Substitutions in a nanobody designed against a PASTA domain-containing protein

Target, a PASTA domain-containing protein from Paenibacillus sp. Soil787: MPTVTPVTVAAHTLLPSLKIVDNYGVEYTDAELVRYADLLGVQYVVTDVKGGTVTVNADRTVKIGAGVTEFNIKAIANGKSVTTLVN

Starting nanobody and first reference, numbered sequentially: QVQLVESGGGLVQPGGSLRLSCAASGFTLSSYDKYWVRQAPGKGPEWLSHMNYDGSTIKYTDSVKGRFTISRDNAKNTLYLQMNSLKPDDTAVYYCVASEFDGTIYIYWGQGTQVTVSS

Structure prediction before any mutation:
Amino acid sequence: MPTVTPVTVAAHTLLPSLKIVDNYGVEYTDAELVRYADLLGVQYVVTDVKGGTVTVNADRTVKIGAGVTEFNIKAIANGKSVTTLVN
Amino acid sequence: QVQLVESGGGLVQPGGSLRLSCAASGFTLSSYDKYWVRQAPGKGPEWLSHMNYDGSTIKYTDSVKGRFTISRDNAKNTLYLQMNSLKPDDTAVYYCVASEFDGTIYIYWGQGTQVTVSS
């Protein structure tokens, strides 16, 4: 059962397909992923919120309000995007 | 196949200058964010400069501001680093890096070129 309190998470954790692919097979930390996303101008957009309020913060965290049952989150830069349903 | 090849490294005396080149093949460098990174012996990587994909934003780390200049020639698919007023502390392997977002994050690294600043 979901808690009745808001939860705040890093936005990238809500999009499993947002990862690094490189030409040497190097493993990257979460901090490096966040840094590259910021450098590339990746923005996060939330849509289709059900049951409450979801807020994308300037520090690239997402506050999921009490009662939220699902929403879409999209990562966007340079006209390219990826979307994930969170439920 | 995607490749980045750095050149122009070498031995130079303190106060000298070098220009590094990075030739890209297998992709169009002008569509990518571009970076210079160096790694000195026993140190972690240091991100020196970043030019965003269309060249509209250029940033430098404090240790190289005023001495190093990032530039590109899109017709030659090539990135440059002009290094002036070189110091012994600039001794490192220098890497060219390109990245983009296309649903996920892609990063391409060059092989590196050695720069040695010594008397």
């Amino acid at each position: 059962m979901p808690t009745v309190t808001p939860v705040t998470v890093a936005a990238h954790t809500l999009l499993p397909s947002l990862k690094i692919v490189d030409n040497y097979g190097v493993e990257y930390t979460d901090a490096e992923l966040v840094r590259y996303a910021d450098l590339l101008g990746v923005q996060y957009v939330v849509t289709d919120v059900k049951g409450g309020t979801v807020t994308v913060n300037a520090d690239r965290t997402v506050k999921i309000g009490a009662g939220v049952t699902e929403f879409n989150i999209k990562a966007i830069a340079n006209g390219k995007s990826v979307t994930t349903l969170v439920n | 196949q995607v490749q980045l090849v750095e050149s122009g490294g070498g031995l130079v005396q303190p106060g000298g200058s070098l220009r590094l080149s990075c030739a890209a093949s297998g992709f169009t460098l002008s569509s990518y964010d571009k970076y210079w990174v160096r790694q000195a012996p026993g140190k972690g990587p240091e991100w020196l400069s970043h030019m965003n994909y269309d060249g509209s934003t250029i940033k430098y780390t404090d240790s190289v501001k005023g001495r190093f200049t990032i530039s590109r020639d899109n017709a030659k698919n090539t990135l440059y680093l002009q290094m002036n007023s070189l110091k012994p502390d600039d001794t490192a392997v220098y890497y060219c890096v390109a990245s983009e977002f296309d649903g996920t994050i892609y990063i391409y690294w060059g092989q590196g070129t050695q720069v040695t600043v010594s008397s």

All structures, and every gain or loss in binding, were computational predictions that no experiment checked.

1. F101R and G103S altered the nanobody's CDR3, where F101 rested on target L18, V42, A75–A77, K80 and S81, and G103 grazed the same area. The mutant scored far below the reference. No reliable complex was predicted, possibly because arginine brought charge into a largely nonpolar patch or serine crowded the loop.

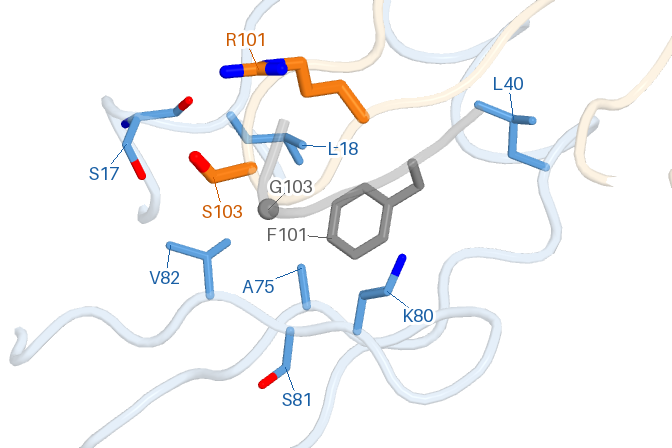
F101R and G103S overlaid on the earlier pose near target L18, A75 and K80, with old side chains gray, new ones orange and target residues blue. Each close-up shows one of several predicted models, with close polar atoms joined by dashes; some don't hold up in repeat predictions, and the text doesn't count them.

2. Y35R in CDR1 was combined with D102F and Y106P in CDR3. Y35 had brushed target L39 and L40, D102 had grazed target K80, and Y106 had lain against target V21. This mutant fell far below the reference, with no dependable pose. Proline may have distorted the CDR3 stretch that paired, strand to strand, with the target.

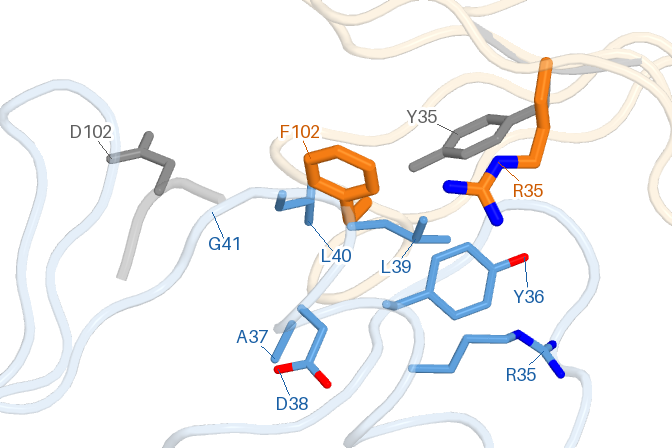
D102F and Y35R overlaid on the earlier pose beside target Y36, L39 and L40.

3. V97L and D102W, at CDR3 positions with little or no target contact, accompanied I105T. I105 had packed against target L18, I20, Y36, A37 and L40, its backbone hydrogen-bonded to K19 and V21. The combination scored far below the reference and could not be placed reliably. Threonine was probably too small and polar for that hydrophobic site, though the other substitutions may have contributed.

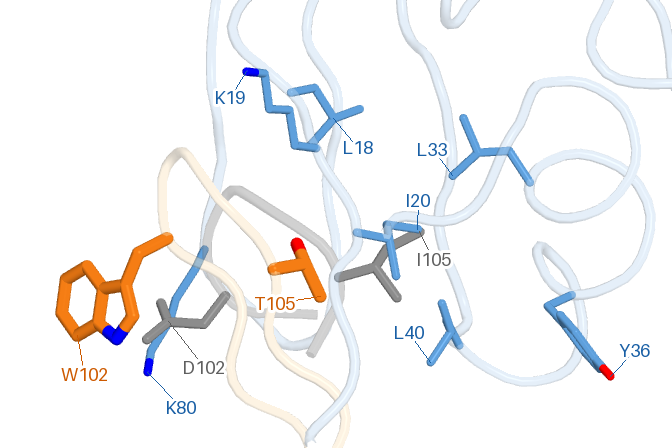
I105T and D102W with target L18, I20, L40 and K80.

4. F101M, D102T and T104E replaced the ring on the target's A75–S81 patch, its lightly engaged neighbor, and a threonine hydrogen-bonded to the backbone of target S17 and K19. The mutant scored above the reference and replaced it. M101 covered only target I76, A77 and S81, T102 grazed K80, and E104 leaned on K19, while binder W47 and I107 left target Y36. Glutamate may have complemented the lysine's charge, but the thinner contacts did not readily explain the gain.

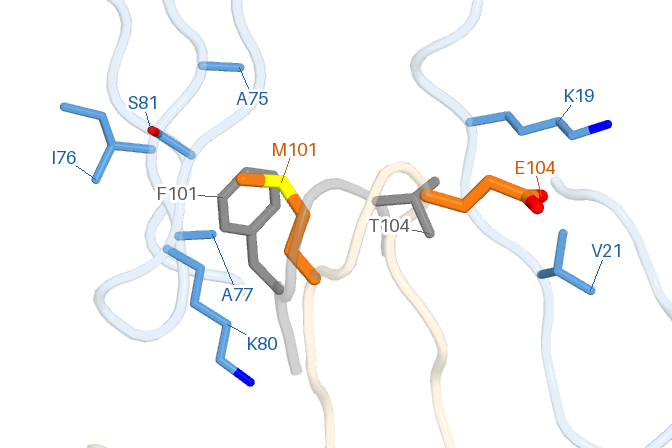
F101M and T104E with target K19, I76, A77 and S81.

5. S31T changed a CDR1 residue whose backbone bonded to target N78. With it came M101L, on target I76, A77 and S81, and I105V, on target L18 and I20. The result was below the reference. T31 kept its bond, L101 added target V82 and a backbone bond to N78, and binder E100 formed a salt bridge with target K80. The shorter V105 lost target L18, which may have outweighed these additions.

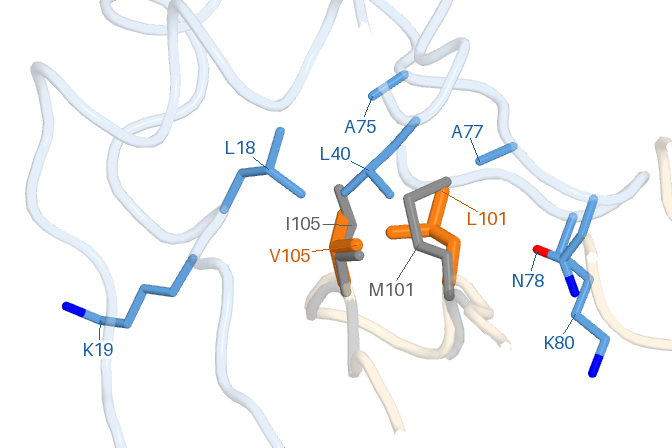
M101L and I105V with target L18, A77 and N78.

6. M101W and I105L revisited the same CDR3 sites, while Y108T shortened a side chain lying on target N23. This mutant also scored below the reference. W101 spread across target L18, A75, A77, K80 and V82, and T108 stayed on N23. L105 traded target L18 for L40 and A77, and binder W109 lost its hydrogen bond to target Y28. The bulkier ring or altered branching may have shifted the loop.

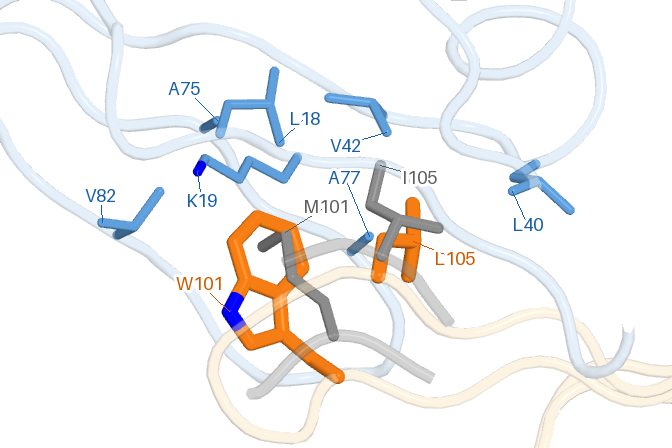
M101W and I105L with target L18, L40, A75 and V82.

7. Y32L and Y35W changed CDR1 tyrosines that grazed target N78 and packed on L40, respectively. I107Q replaced a CDR3 side chain seated against target I20, D22, Y28 and L40. Together they scored far below the reference, leaving the binding mode unresolved. A polar amide probably suited that mostly hydrophobic seat poorly, and tryptophan may have been too large at 35.

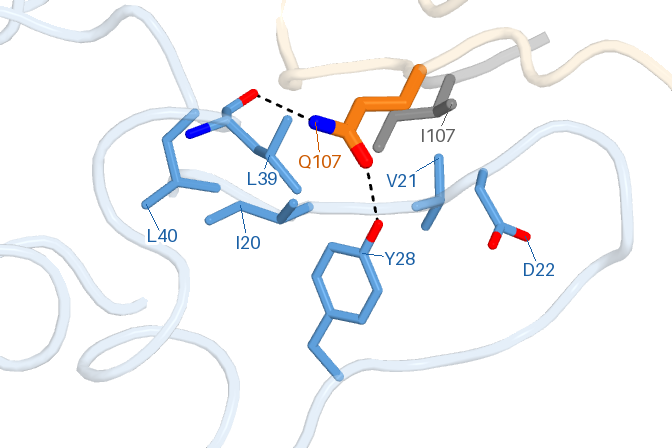
I107Q with target I20, D22, Y28 and L40.

8. S31L, at the backbone contact with target N78, was paired with I105V, on target L18 and I20. The pair scored below the reference. L31 preserved the bond and binder W47 and I107 regained target Y36, but V105 again lost L18. The parallel with mutant 5 implicated valine, although both mutants also changed position 31.

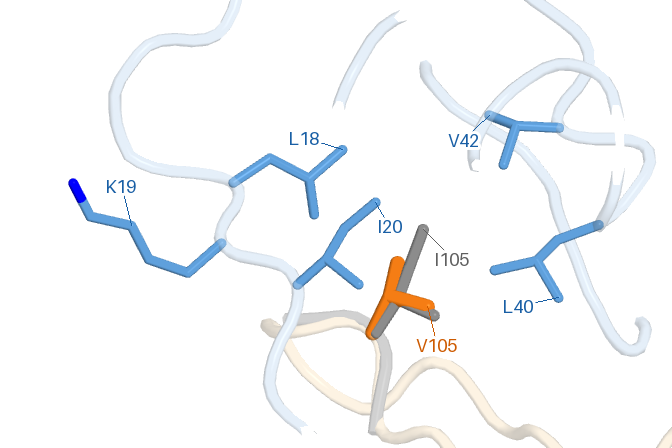
I105V with target L18, K19 and I20.

9. D33S, Y35N and I107T shrank side chains that had, respectively, hydrogen-bonded to target N78, packed on L40, and contacted I20, D22, Y28 and L40. The score dropped far below that of the reference. S33 lost the bond and N35 moved to target L39. T107 kept its backbone pairing but packed only on target D22. New contacts with target Y36 and D38 apparently could not offset the lost hydrophobic packing.

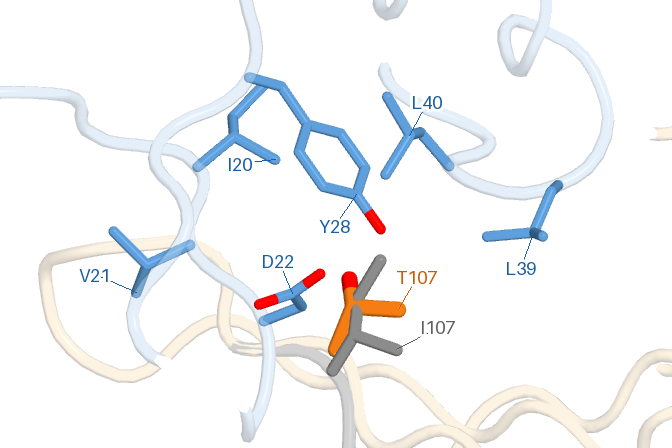
I107T with target I20, D22, Y28 and L40.

10. I107N and Y108R altered adjacent CDR3 residues, one seated by target I20 and Y28, the other on N23. The mutant scored far below the reference, and no credible pose emerged. Like mutants 7 and 9, it suggested that position 107 needed a nonpolar side chain.

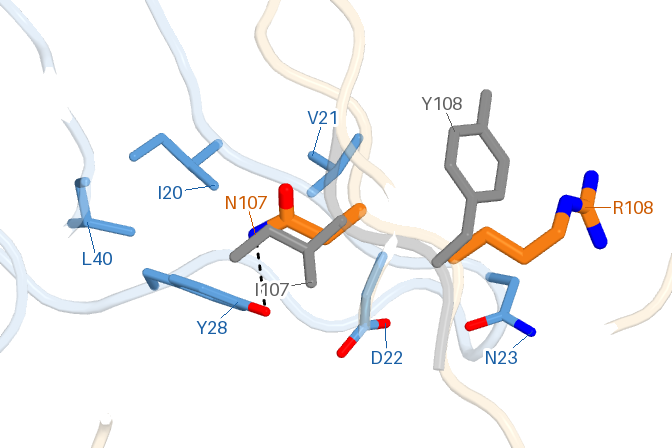
I107N and Y108R with target I20, N23 and Y28.

11. Y35K removed the ring on target L40, H50R changed a CDR2 residue grazing target L39, and G103T added bulk near target S17, L18 and V82. These placed the mutant far below the reference, without a trustworthy complex. Positive charges facing leucines and the loss of a flexible glycine were both plausible causes.

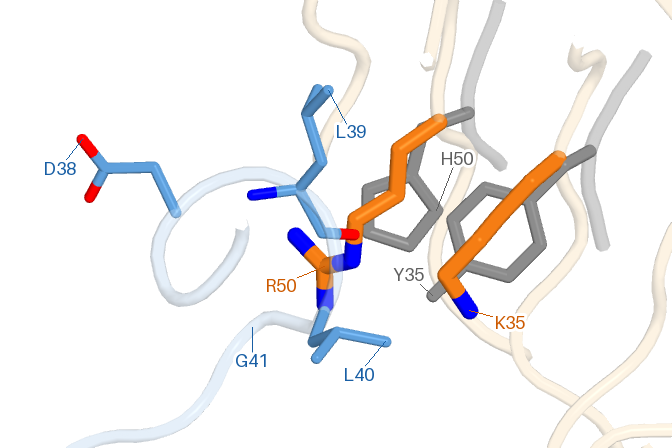
Y35K and H50R with target D38, L39 and L40.

12. Y32T replaced a residue with only a glancing contact to target N78, and I107L reshaped the side chain on target I20, D22, Y28 and L40. Scoring above the reference, this mutant took its place. T32 made no stable contact. L107 let go of target L40 but kept its other packing and its backbone bonds to V21 and N23. Binder Y35 gained target L39, and M101 exchanged target I76 for A75 and K80. Leucine may have let the interface settle better, though its effect was not separated from Y32T.

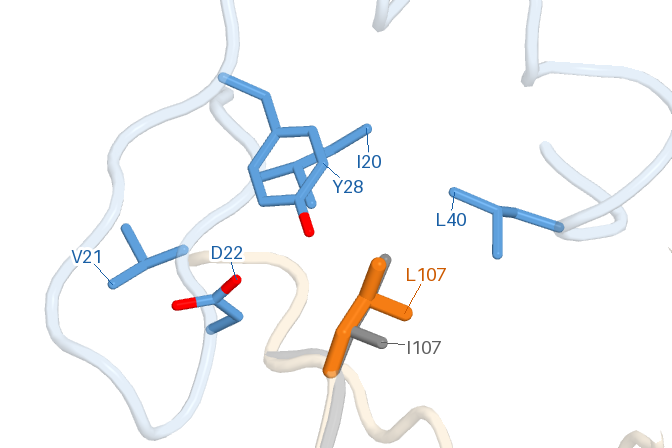
I107L with target I20, D22 and Y28.

13. D33Y, Y53R and S99N surrounded target N78, which D33 had hydrogen-bonded, Y53 in CDR2 had covered along with G79, and S99 had brushed. The mutant came in far below the reference. R53 and N99 formed hydrogen bonds with target N78, but Y33 only packed there, R53 left G79, and binder M101 lost its bond to N78. The larger side chains may have crowded this target loop.

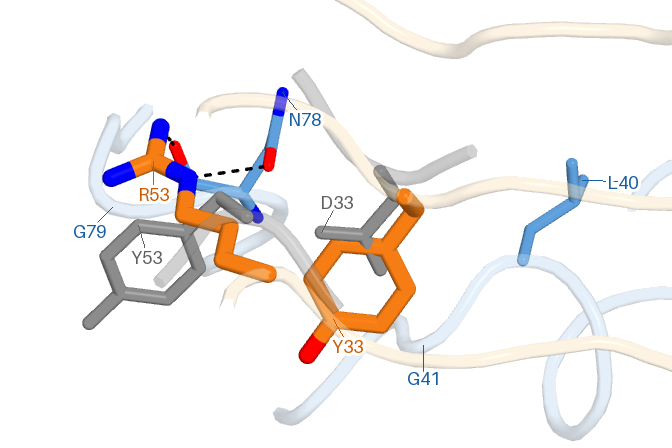
Y53R and D33Y with target N78 and G79.

14. D33E lengthened the side chain bonded to target N78, and G103V filled space near target S17, L18 and V82. Y35V removed a ring that packed on target L39 and L40 and hydrogen-bonded to the L39 backbone. The outcome was far below the reference. E33 touched N78 without bonding, V35 hardly reached L39, and V103 only skimmed S17. Losing the tyrosine's reach and hydroxyl was a likely cost.

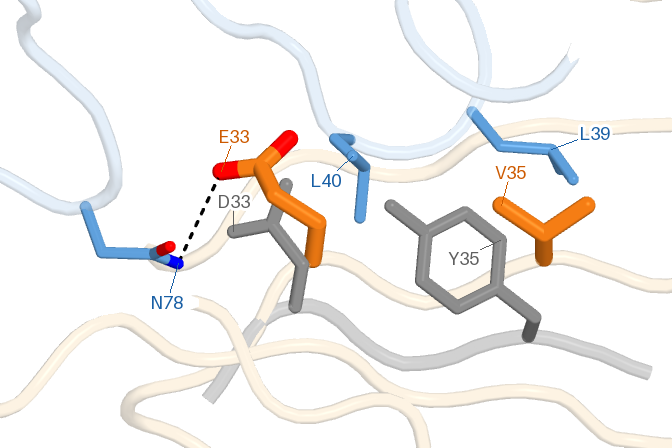
D33E and Y35V with target L39, L40 and N78.

15. G103L, E104N and I105T changed consecutive CDR3 residues that had grazed target L18, packed on V21, and rested on L18 and I20, respectively. The mutant scored far below the reference and yielded no reliable pose. It repeated two suspect changes, a side chain at 103 and threonine at 105, so either could have been responsible.

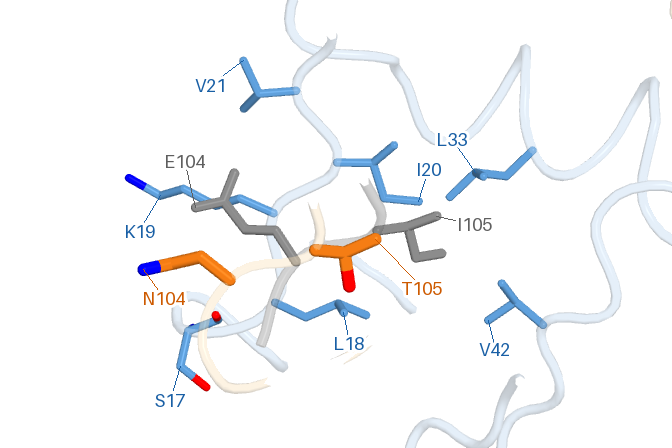
I105T and E104N with target L18, I20 and V21.

16. E100G, Y106D and L107G removed a light contact with target N78, a ring on V21, and the leucine on I20, D22 and Y28. This set scored far below the reference, with the nanobody's position uncertain. It probably stripped hydrophobic surface from the pairing strand and left CDR3 too flexible.

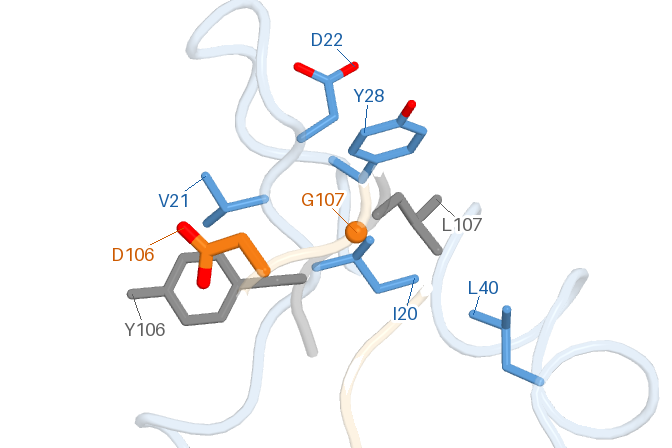
L107G and Y106D overlaid on the earlier pose near target I20, V21 and Y28.

17. M101F restored the ring where methionine had contacted target A75, A77, N78 and K80–V82. E104S and L107A shortened the side chains on target V21 and on I20, D22 and Y28. The mutant scored far below the reference. F101 added target L18 and I76, and S104 bonded to the S17 backbone. A107, however, kept only its backbone bonds, and binder W109 left target D22, suggesting that strand pairing was insufficient without side-chain packing.

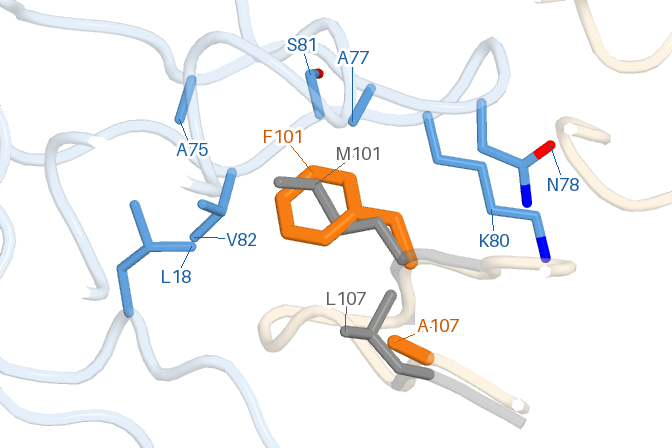
M101F and L107A with target L18, A75, A77 and V82.

18. M101F, on the same A75–V82 patch of the target, was combined with E104V, at the contact with target V21, and T32K, which had no stable partner. The mutant scored above the reference and succeeded it. F101 covered target L18, A75–N78 and K80–V82, V104 packed on K19, and K32 remained unengaged. The ring's broad coverage probably helped, and the contrast with mutant 17 pointed to L107A as the earlier problem, although positions 32 and 104 also differed.

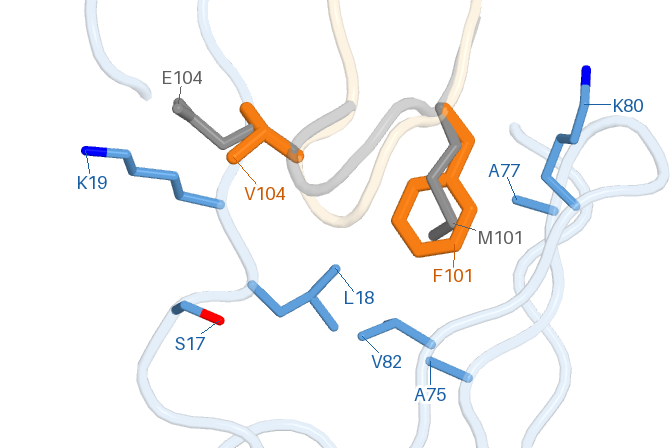
M101F and E104V with target L18, K19, A77 and V82.

19. F101P replaced that broadly packed ring, and G103L enlarged the glycine skirting target S17–K19 and V82. The pair scored far below the reference and gave no convincing complex. Proline could hardly have covered the same surface, and both substitutions may have strained the loop.

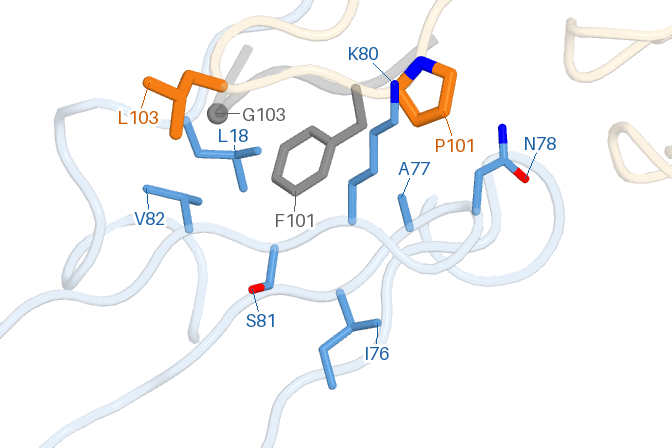
F101P and G103L with target L18, A77, K80 and V82.

Mutant 18 was the best design overall. It carried Y32K, D102T, T104V and I107L relative to the starting nanobody and scored far above it, with a confidently predicted interface.

Final sequence: QVQLVESGGGLVQPGGSLRLSCAASGFTLSSKDKYWVRQAPGKGPEWLSHMNYDGSTIKYTDSVKGRFTISRDNAKNTLYLQMNSLKPDDTAVYYCVASEFTGVIYLYWGQGTQVTVSS

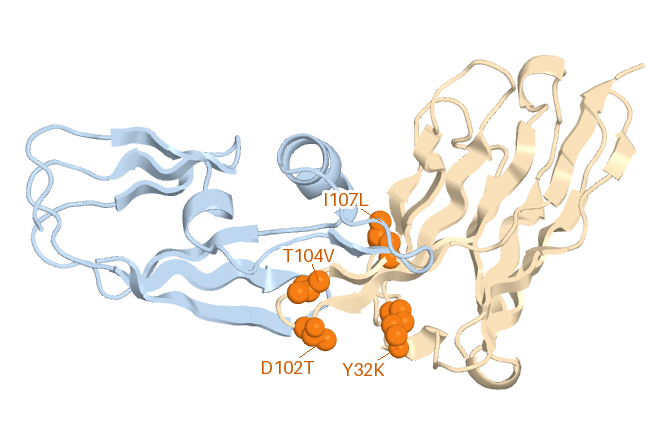
The final complex, with the target pale blue, the nanobody pale orange and side chains that differ from the start as orange spheres.

For this target, the predictions favored a CDR3 that paired its backbone with target K19, V21 and N23 and supported that pairing with hydrophobic side chains. These were isoleucine at binder position 105, on target L18 and I20, and leucine at 107, on target I20, D22 and Y28. Position 101 favored a large nonpolar residue over target L18 and A75–V82, with phenylalanine in the best design and methionine also tolerated. Binder Y106, Y108 and W109 extended the interface along target V21–N23 and Y28. Binder Y35 and W47 covered the target helix at L39 and L40, while D33, Y53 and S99 met target N78. Positions 32, 102 and 104 accepted varied chemistry.

The predictions disfavored smaller or polar residues at 105 and 107, arginine or proline at 101, and replacing D33, Y35, G103 or Y106. Because substitutions were always tested in groups, these preferences remained inferences from recurring patterns.